Researcher: An arginine stands out on one strand of our target, a positive charge among valine and isoleucine side chains. The protein is PqqD, the bacterial peptide chaperone of pyrroloquinoline quinone biosynthesis, and the design is an 88-residue minibinder.

Target: MNKGVIMGSLINLGKKYSLSPNLVVREIEGEVIIIPLTSGVGDMEEALFTLNPTGLAIWQRLDGKKSVREIIQELVNEYDASREEIEEDVVGLLEELYQRKLIVEEEG

Starting binder: SPPTLVDLLELRRDFMREFRKRPGATFEAFKIELREFIEENIPPSLKEKFAVLYELLETLPGDGAIEYIQVVHEQILELPKRKEAAAQ

Predicted structure:
């Protein structure tokens, strides 16, 4: 039984995610720049991760207190796009951030 | 003829490289000298883009961070300035 997990995904819709504790995040000229500061995060070729505007909207909601499902619902309420499109964007971004160790899954 | 952003990036890079070659250089000494270098050489209009250097220096552990900071800062400075194009 899947508790909100999308098949083939590392992201659990019922879980909460927060930012890794050793990041520098800056918004420069409309680009959001994520810079990992730990030895467990990529090499120099992966030193900088950028977010497009959709990614920024998702990123700003990763507070460790909202589940992924709640984040999707908030974005559905705010943007004129289908839930399926928003879910795909949210899960896709979180999978990439999780694989890069830029976010962590909260226990519980 | 004021210096371009590229000129200032090269000057910063040369500073960081020369500092790393000094015998006995410490990370704390590097941070002090870099702050002074920026205050003396970087115009106020560009200080926001260099501010990420300060934060990386304040948060990164250890001496190995300097090369990483340089690479990251170069990537930041290469980002396009799309806002100027959109303001037409």
């Amino acid at each position: 039984m899947n508790k909100g997990v999308i098949m083939g995904s590392l992201i659990n819709l019922g879980k909460k995610y927060s930012l890794s504790p050793n990041l520098v995040v800056r918004e420069i000229e409309g680009e959001v720049i994520i810079i990992p500061l730990t030895s467990g995060v990529g090499d120099m070729e992966e030193a900088l991760f950028t977010l497009n505007p959709t990614g920024l909207a998702i990123w700003q909601r990763l507070d460790g207190k909202k589940s992924v499902r709640e984040i999707i619902q908030e974005l559905v309420n705010e943007y004129d796009a289908s839930r399926e499109e928003i879910e795909e964007d949210v899960v896709g971004l979180l999978e990439e951030l999780y694989q890069r160790k830029l976010i962590v899954e909260e226990e519980g | 003829s004021p210096p371009t952003l590229v000129d200032l990036l090269e000057l910063r890079r040369d500073f960081m490289r020369e500092f790393r070659k000094r015998p006995g250089a410490t990370f704390e000494a590097f941070k002090i000298e870099l702050r002074e270098f920026i205050e003396e050489n970087i115009p106020p209009s560009l200080k926001e883009k260099f501010a990420v250097l300060y934060e990386l220096l304040e948060t990164l552990p250890g001496d190995g961070a300097i090369e990483y900071i340089q690479v990251v800062h170069e990537q930041i400075l290469e980002l396009p300035k799309r806002k100027e194009a959109a303001a037409q």

Modeller: All the structures and effects here come from computation, not from experiment. The starting binder has no reliably predicted placement on the target.

Researcher: How does E55D, in the binder's third helix, compare with the start?

Modeller: It probably underperforms the start. The edit keeps the negative charge on a shorter side chain, but neither version docks convincingly, so contacts cannot explain the drop.

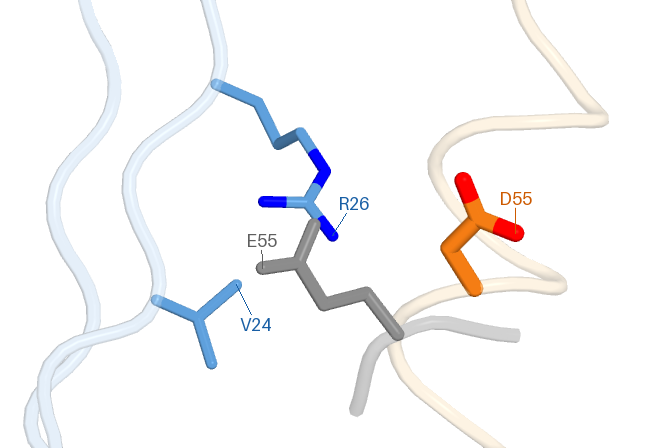
Binder edit E55D near target V24 and R26, with the old side chain gray, the new one orange and target residues blue. Throughout, dashed lines are the polar contacts of just the one model drawn; the text counts only contacts that most of the models share.

Researcher: Should Q75Y, in the fourth helix, be considered a downgrade?

Modeller: Yes, a predicted downgrade. An amide gives way to a bulky aromatic ring, and the binder's position stays uncertain.

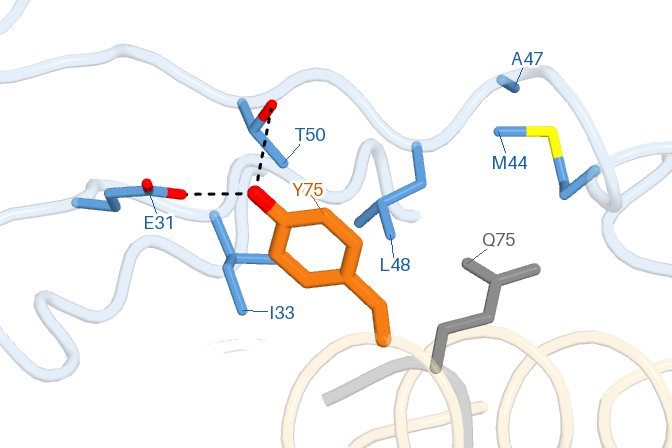
Q75Y with target E31, I33, M44, A47, L48 and T50.

Researcher: Would the binder bind better or worse after Y68W, in the same helix?

Modeller: Worse, by prediction. Tryptophan enlarges the ring and removes the hydroxyl, but without a dependable complex I cannot say which matters.

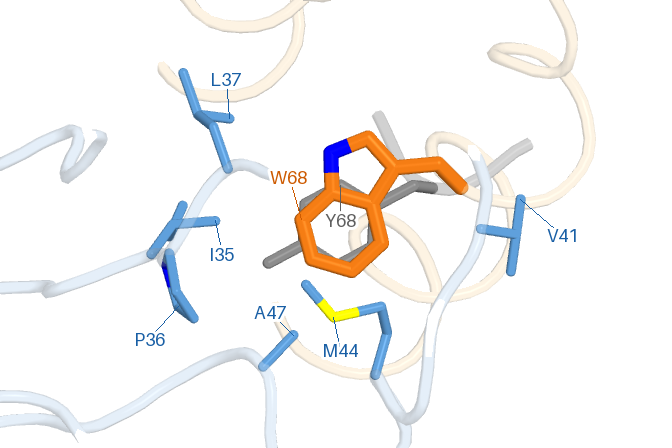
Y68W with target I35, P36, L37, V41, M44 and A47.

Researcher: What does the neighbouring edit, E67F, do to binding?

Modeller: It is expected to impair binding. Trading this fourth-helix acid for a hydrophobic ring leaves the docking unresolved.

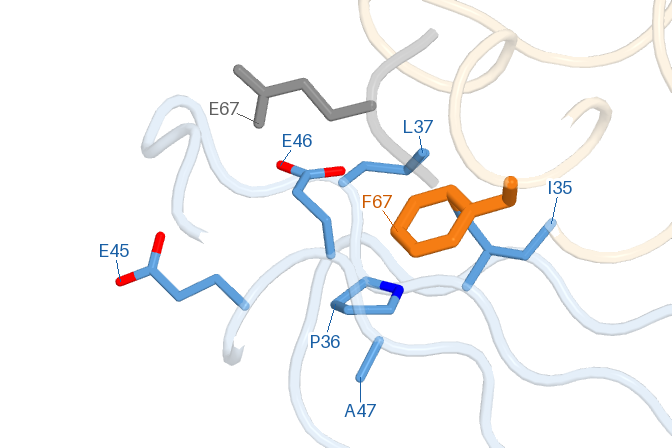
E67F, with the old binder laid onto the new pose, beside target I35, P36, L37, E45, E46 and A47.

Researcher: Does Q75F weaken or strengthen binding?

Modeller: It weakens predicted binding. Both aromatic replacements trail glutamine, which may reflect a preference for a slimmer, polar side chain, though neither gives trustworthy contacts.

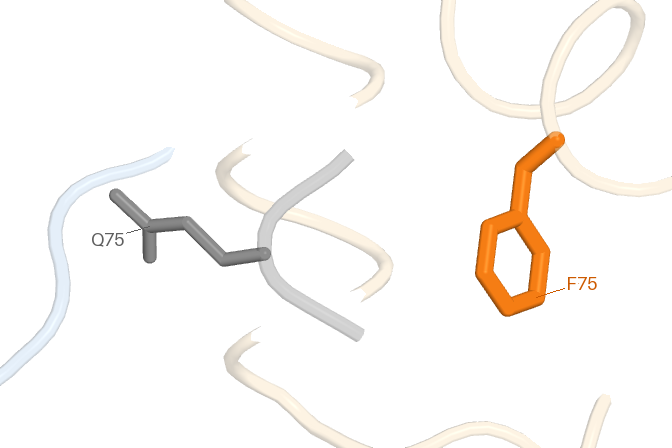
Q75F, with the old binder laid onto the new pose and no target residue close enough to draw.

Researcher: How does L60V, in a binder loop, compare with the start?

Modeller: It probably falls short. Valine is shorter and branches nearer the backbone, but the placement is uncertain before and after, so the cause is unclear. The start remains the best design so far.

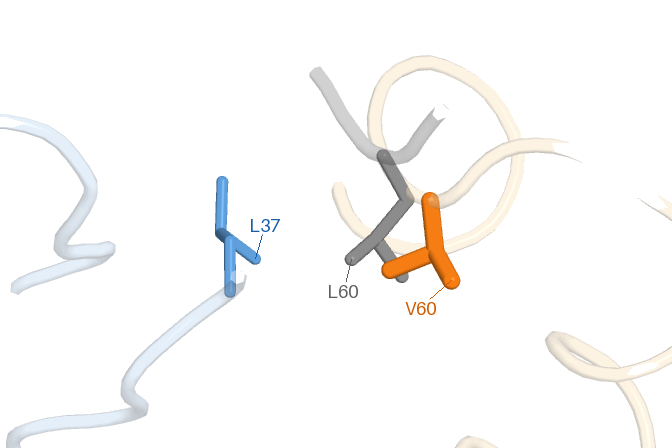
L60V with target L37.

Researcher: Is the double mutant T59K+P80M a downgrade?

Modeller: No, it is predicted to be a large upgrade, and both edits carry forward. The binder now takes a defined position. Its M80, in the fourth helix, rests against target I28, E29 and E31. Its K59, in the third, lies against target L37, although close to the like charge of target R26. Replacing proline may steady the helix while methionine adds hydrophobic contact, and lysine's long carbon stem may suit the leucine. Since the edits arrive together, neither gets sole credit.

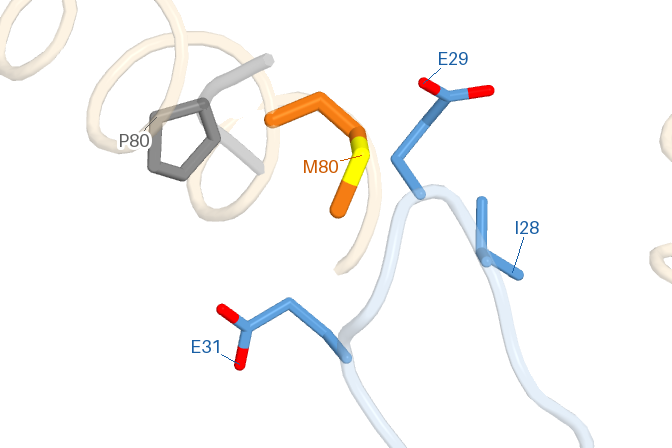
P80M with target I28, E29 and E31.

Researcher: Would this new design bind better or worse after K59G?

Modeller: Far worse, according to the prediction. Glycine only grazes target L37, where lysine makes solid contact. Any relief from removing a positive charge near target R26 seems outweighed by lost packing, or by glycine loosening the helix. The binder keeps K59.

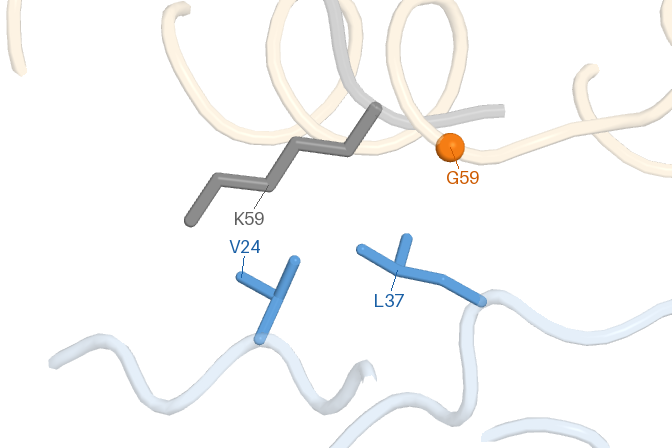
K59G with target V24 and L37.

Researcher: Explain what K49A, in the third helix, does to binding.

Modeller: It impairs modelled binding. Binder K49 forms a salt bridge with E29 in a target loop. Alanine instead meets target I28, and binder L60 gains contact with target T38. These apparently do not repay the lost charge pair, so lysine stays.

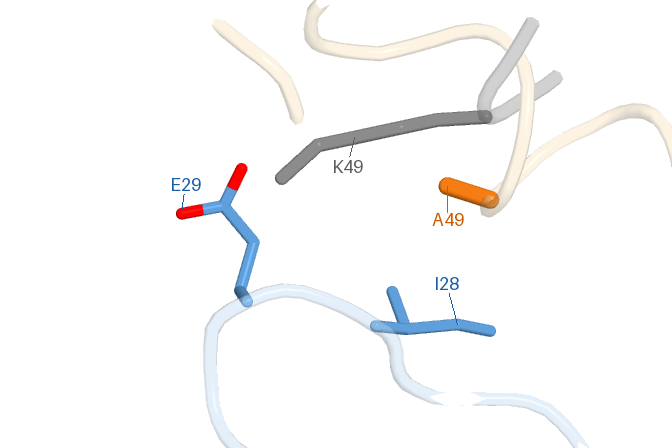
K49A with target I28 and E29.

Researcher: Does E55H weaken or strengthen binding?

Modeller: It is predicted to weaken it greatly. In the best design so far, E55 forms a salt bridge with target R26. With histidine, the binder can no longer be placed reliably. A mostly neutral ring is presumably a poor partner for that arginine, and the edit is dropped.

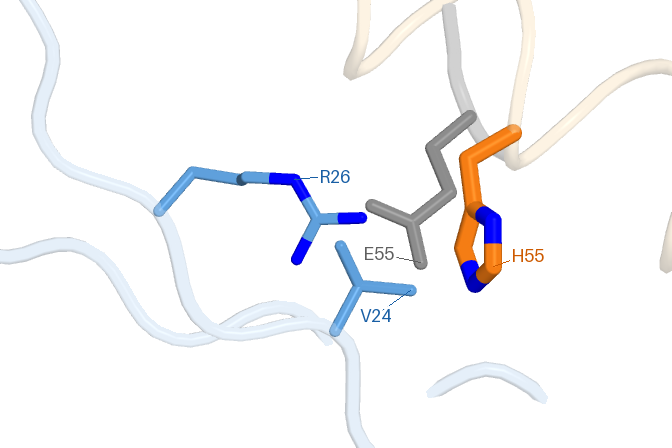
E55H with target V24 and R26.

Researcher: How does V71M, in the fourth helix, compare with the best design so far?

Modeller: It probably underperforms it. Valine sits against target M44, whereas methionine only brushes M44, E45 and A47. Binder L56 also loses contact with target I35, and binder Y68 with target M44. The longer side chain may nudge its neighbours off the surface. Valine stays.

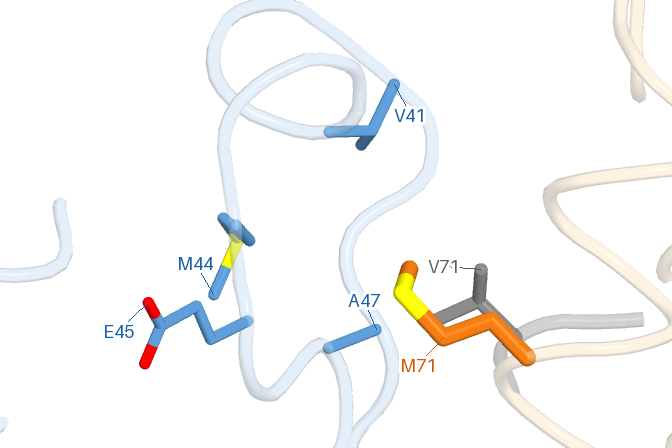
V71M with target V41, M44, E45 and A47.

Researcher: Should the Y68Q mutant count as a downgrade?

Modeller: Yes, a large one in the prediction. Binder Y68 nestles against target I35, M44 and A47 and hydrogen bonds to the backbone of target P36. With glutamine, no dependable arrangement emerges. An amide can hydrogen bond too, but it probably lacks the reach and broad surface needed here, so tyrosine is kept.

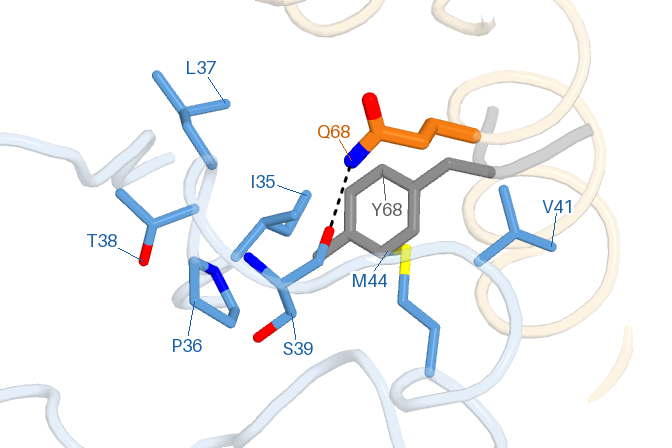
Y68Q with target I35, P36, L37, T38, S39, V41 and M44.

Researcher: Would binding be better or worse after E55D, this time alongside K59 and M80?

Modeller: Better, as computed, and the edit carries forward. Aspartate preserves the salt bridge with target R26 and adds contact with target V24, so the shorter acid may fit more snugly against that strand. The same edit is unfavourable in the starting binder, which suggests its value depends on the rest of the interface being in place.

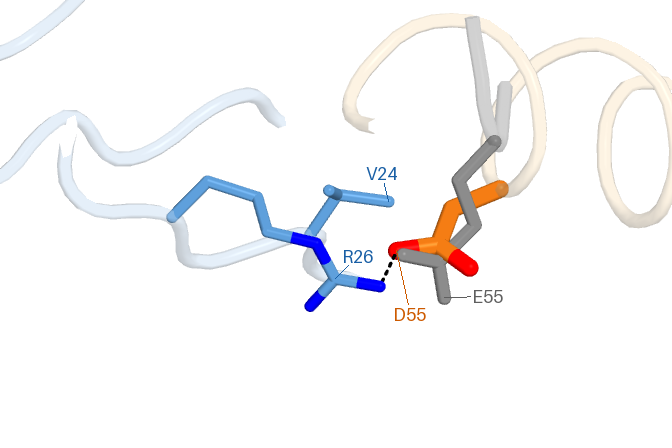
E55D with target V24 and R26.

Researcher: What does R12V, in the binder's first helix, do to binding?

Modeller: It enhances predicted binding and joins the best design so far. Neither side chain touches the target consistently. Elsewhere, binder A51 gains contact with target R26, while packing is lost between binder K49 and target E29, binder V52 and target R26, and binder L56 and target V24. These shifts do not clearly explain the gain, which may be indirect.

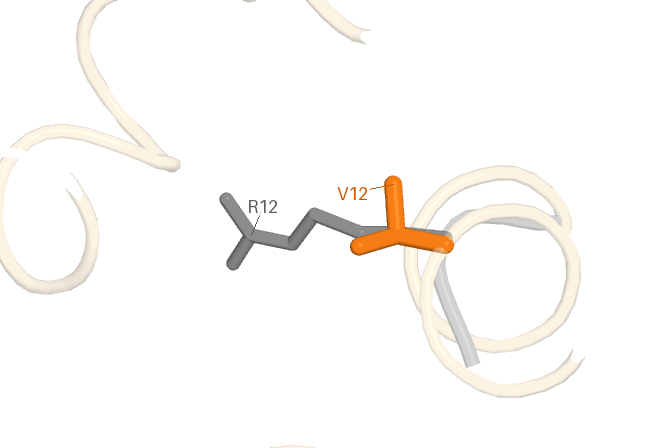
R12V, with no target residue close enough to draw.

Researcher: Does A51Y+G64L weaken or strengthen binding?

Modeller: It sharply weakens expected binding. Beforehand, A51 in the binder's third helix lies against target R26, and G64 in a binder loop skims target S39. The mutant has no well-defined placement. Tyrosine could crowd the arginine, or leucine could strain a turn that suits glycine, but the effects cannot be separated. Neither edit is kept.

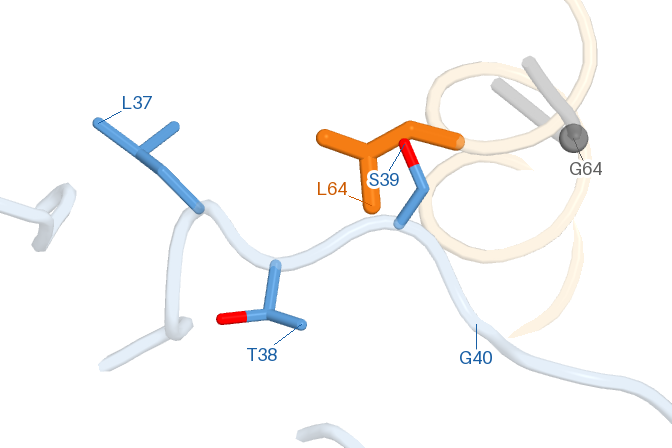
G64L, with the mutant laid onto the earlier design's pose, beside target L37, T38, S39 and G40.

Researcher: How does D55F+V71I compare with the best design so far?

Modeller: It probably does worse. Binder F55 contacts target V24 and L37 but gives up aspartate's salt bridge with target R26, and binder A51 loses that arginine too. Binder I71, like valine before it, only lightly meets target M44 and A47. The lost charge pair is a plausible cause, consistent with E55H, although neither edit is tested alone. Both are set aside.

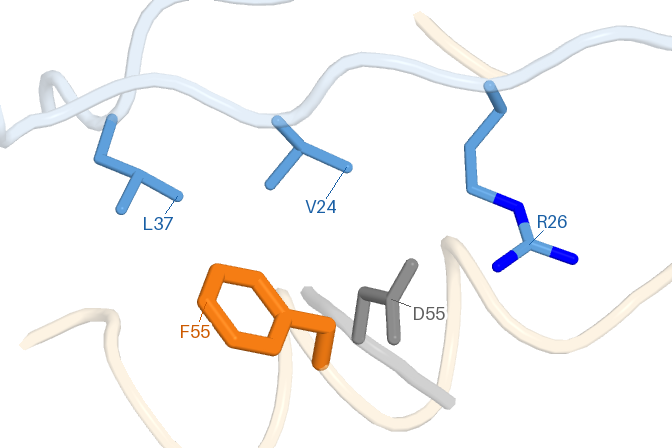
D55F with target V24, R26 and L37.

Researcher: Which design is best overall?

Modeller: The one carrying R12V+E55D+T59K+P80M. It ranks far above the start and has a confidently predicted interface.

Final binder: SPPTLVDLLELVRDFMREFRKRPGATFEAFKIELREFIEENIPPSLKEKFAVLYDLLEKLPGDGAIEYIQVVHEQILELMKRKEAAAQ

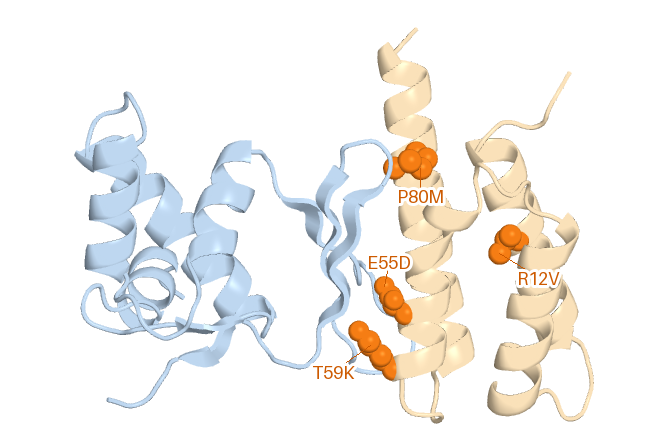
The whole final complex, with the target pale blue, the binder pale orange and side chains that differ from the start as orange spheres.

Researcher: What does this target want from a binder?

Modeller: The predictions favour hydrophobic cover for its strands and adjoining loops, supported by complementary charges, mostly from the binder's third and fourth helices.

On the third helix, they favour an acid at 55 for target R26, preferably aspartate once the interface is established, and lysine at 49 for target E29. Lysine at 59 covers target L37, helped by L60 in the following binder loop, where D63 makes a backbone hydrogen bond to target S39.

On the fourth helix, they favour tyrosine at 68, which spans target I35, T38, S39, M44 and A47 and bonds to the P36 backbone, with a compact valine at 71. Glutamine at 75 hydrogen bonds to the backbone of target E45, A47 and L48. Binder V72, I76, L79 and M80 together supply nonpolar surface for target I28, I33, I35 and L48, and binder K83 pairs with target E31. Of those five binder positions, only 80 is varied, and only in a pair of edits. Away from the interface, valine is preferred to arginine at 12.

The predictions argue against removing the binder's charges at 49 or 55, putting glycine at 59, replacing tyrosine at 68, lengthening 71 to methionine, or enlarging 51 and 64 together. Aromatic rings at 67 or 75 and valine at 60 are also disfavoured, though only tested in the starting binder, whose placement is uncertain.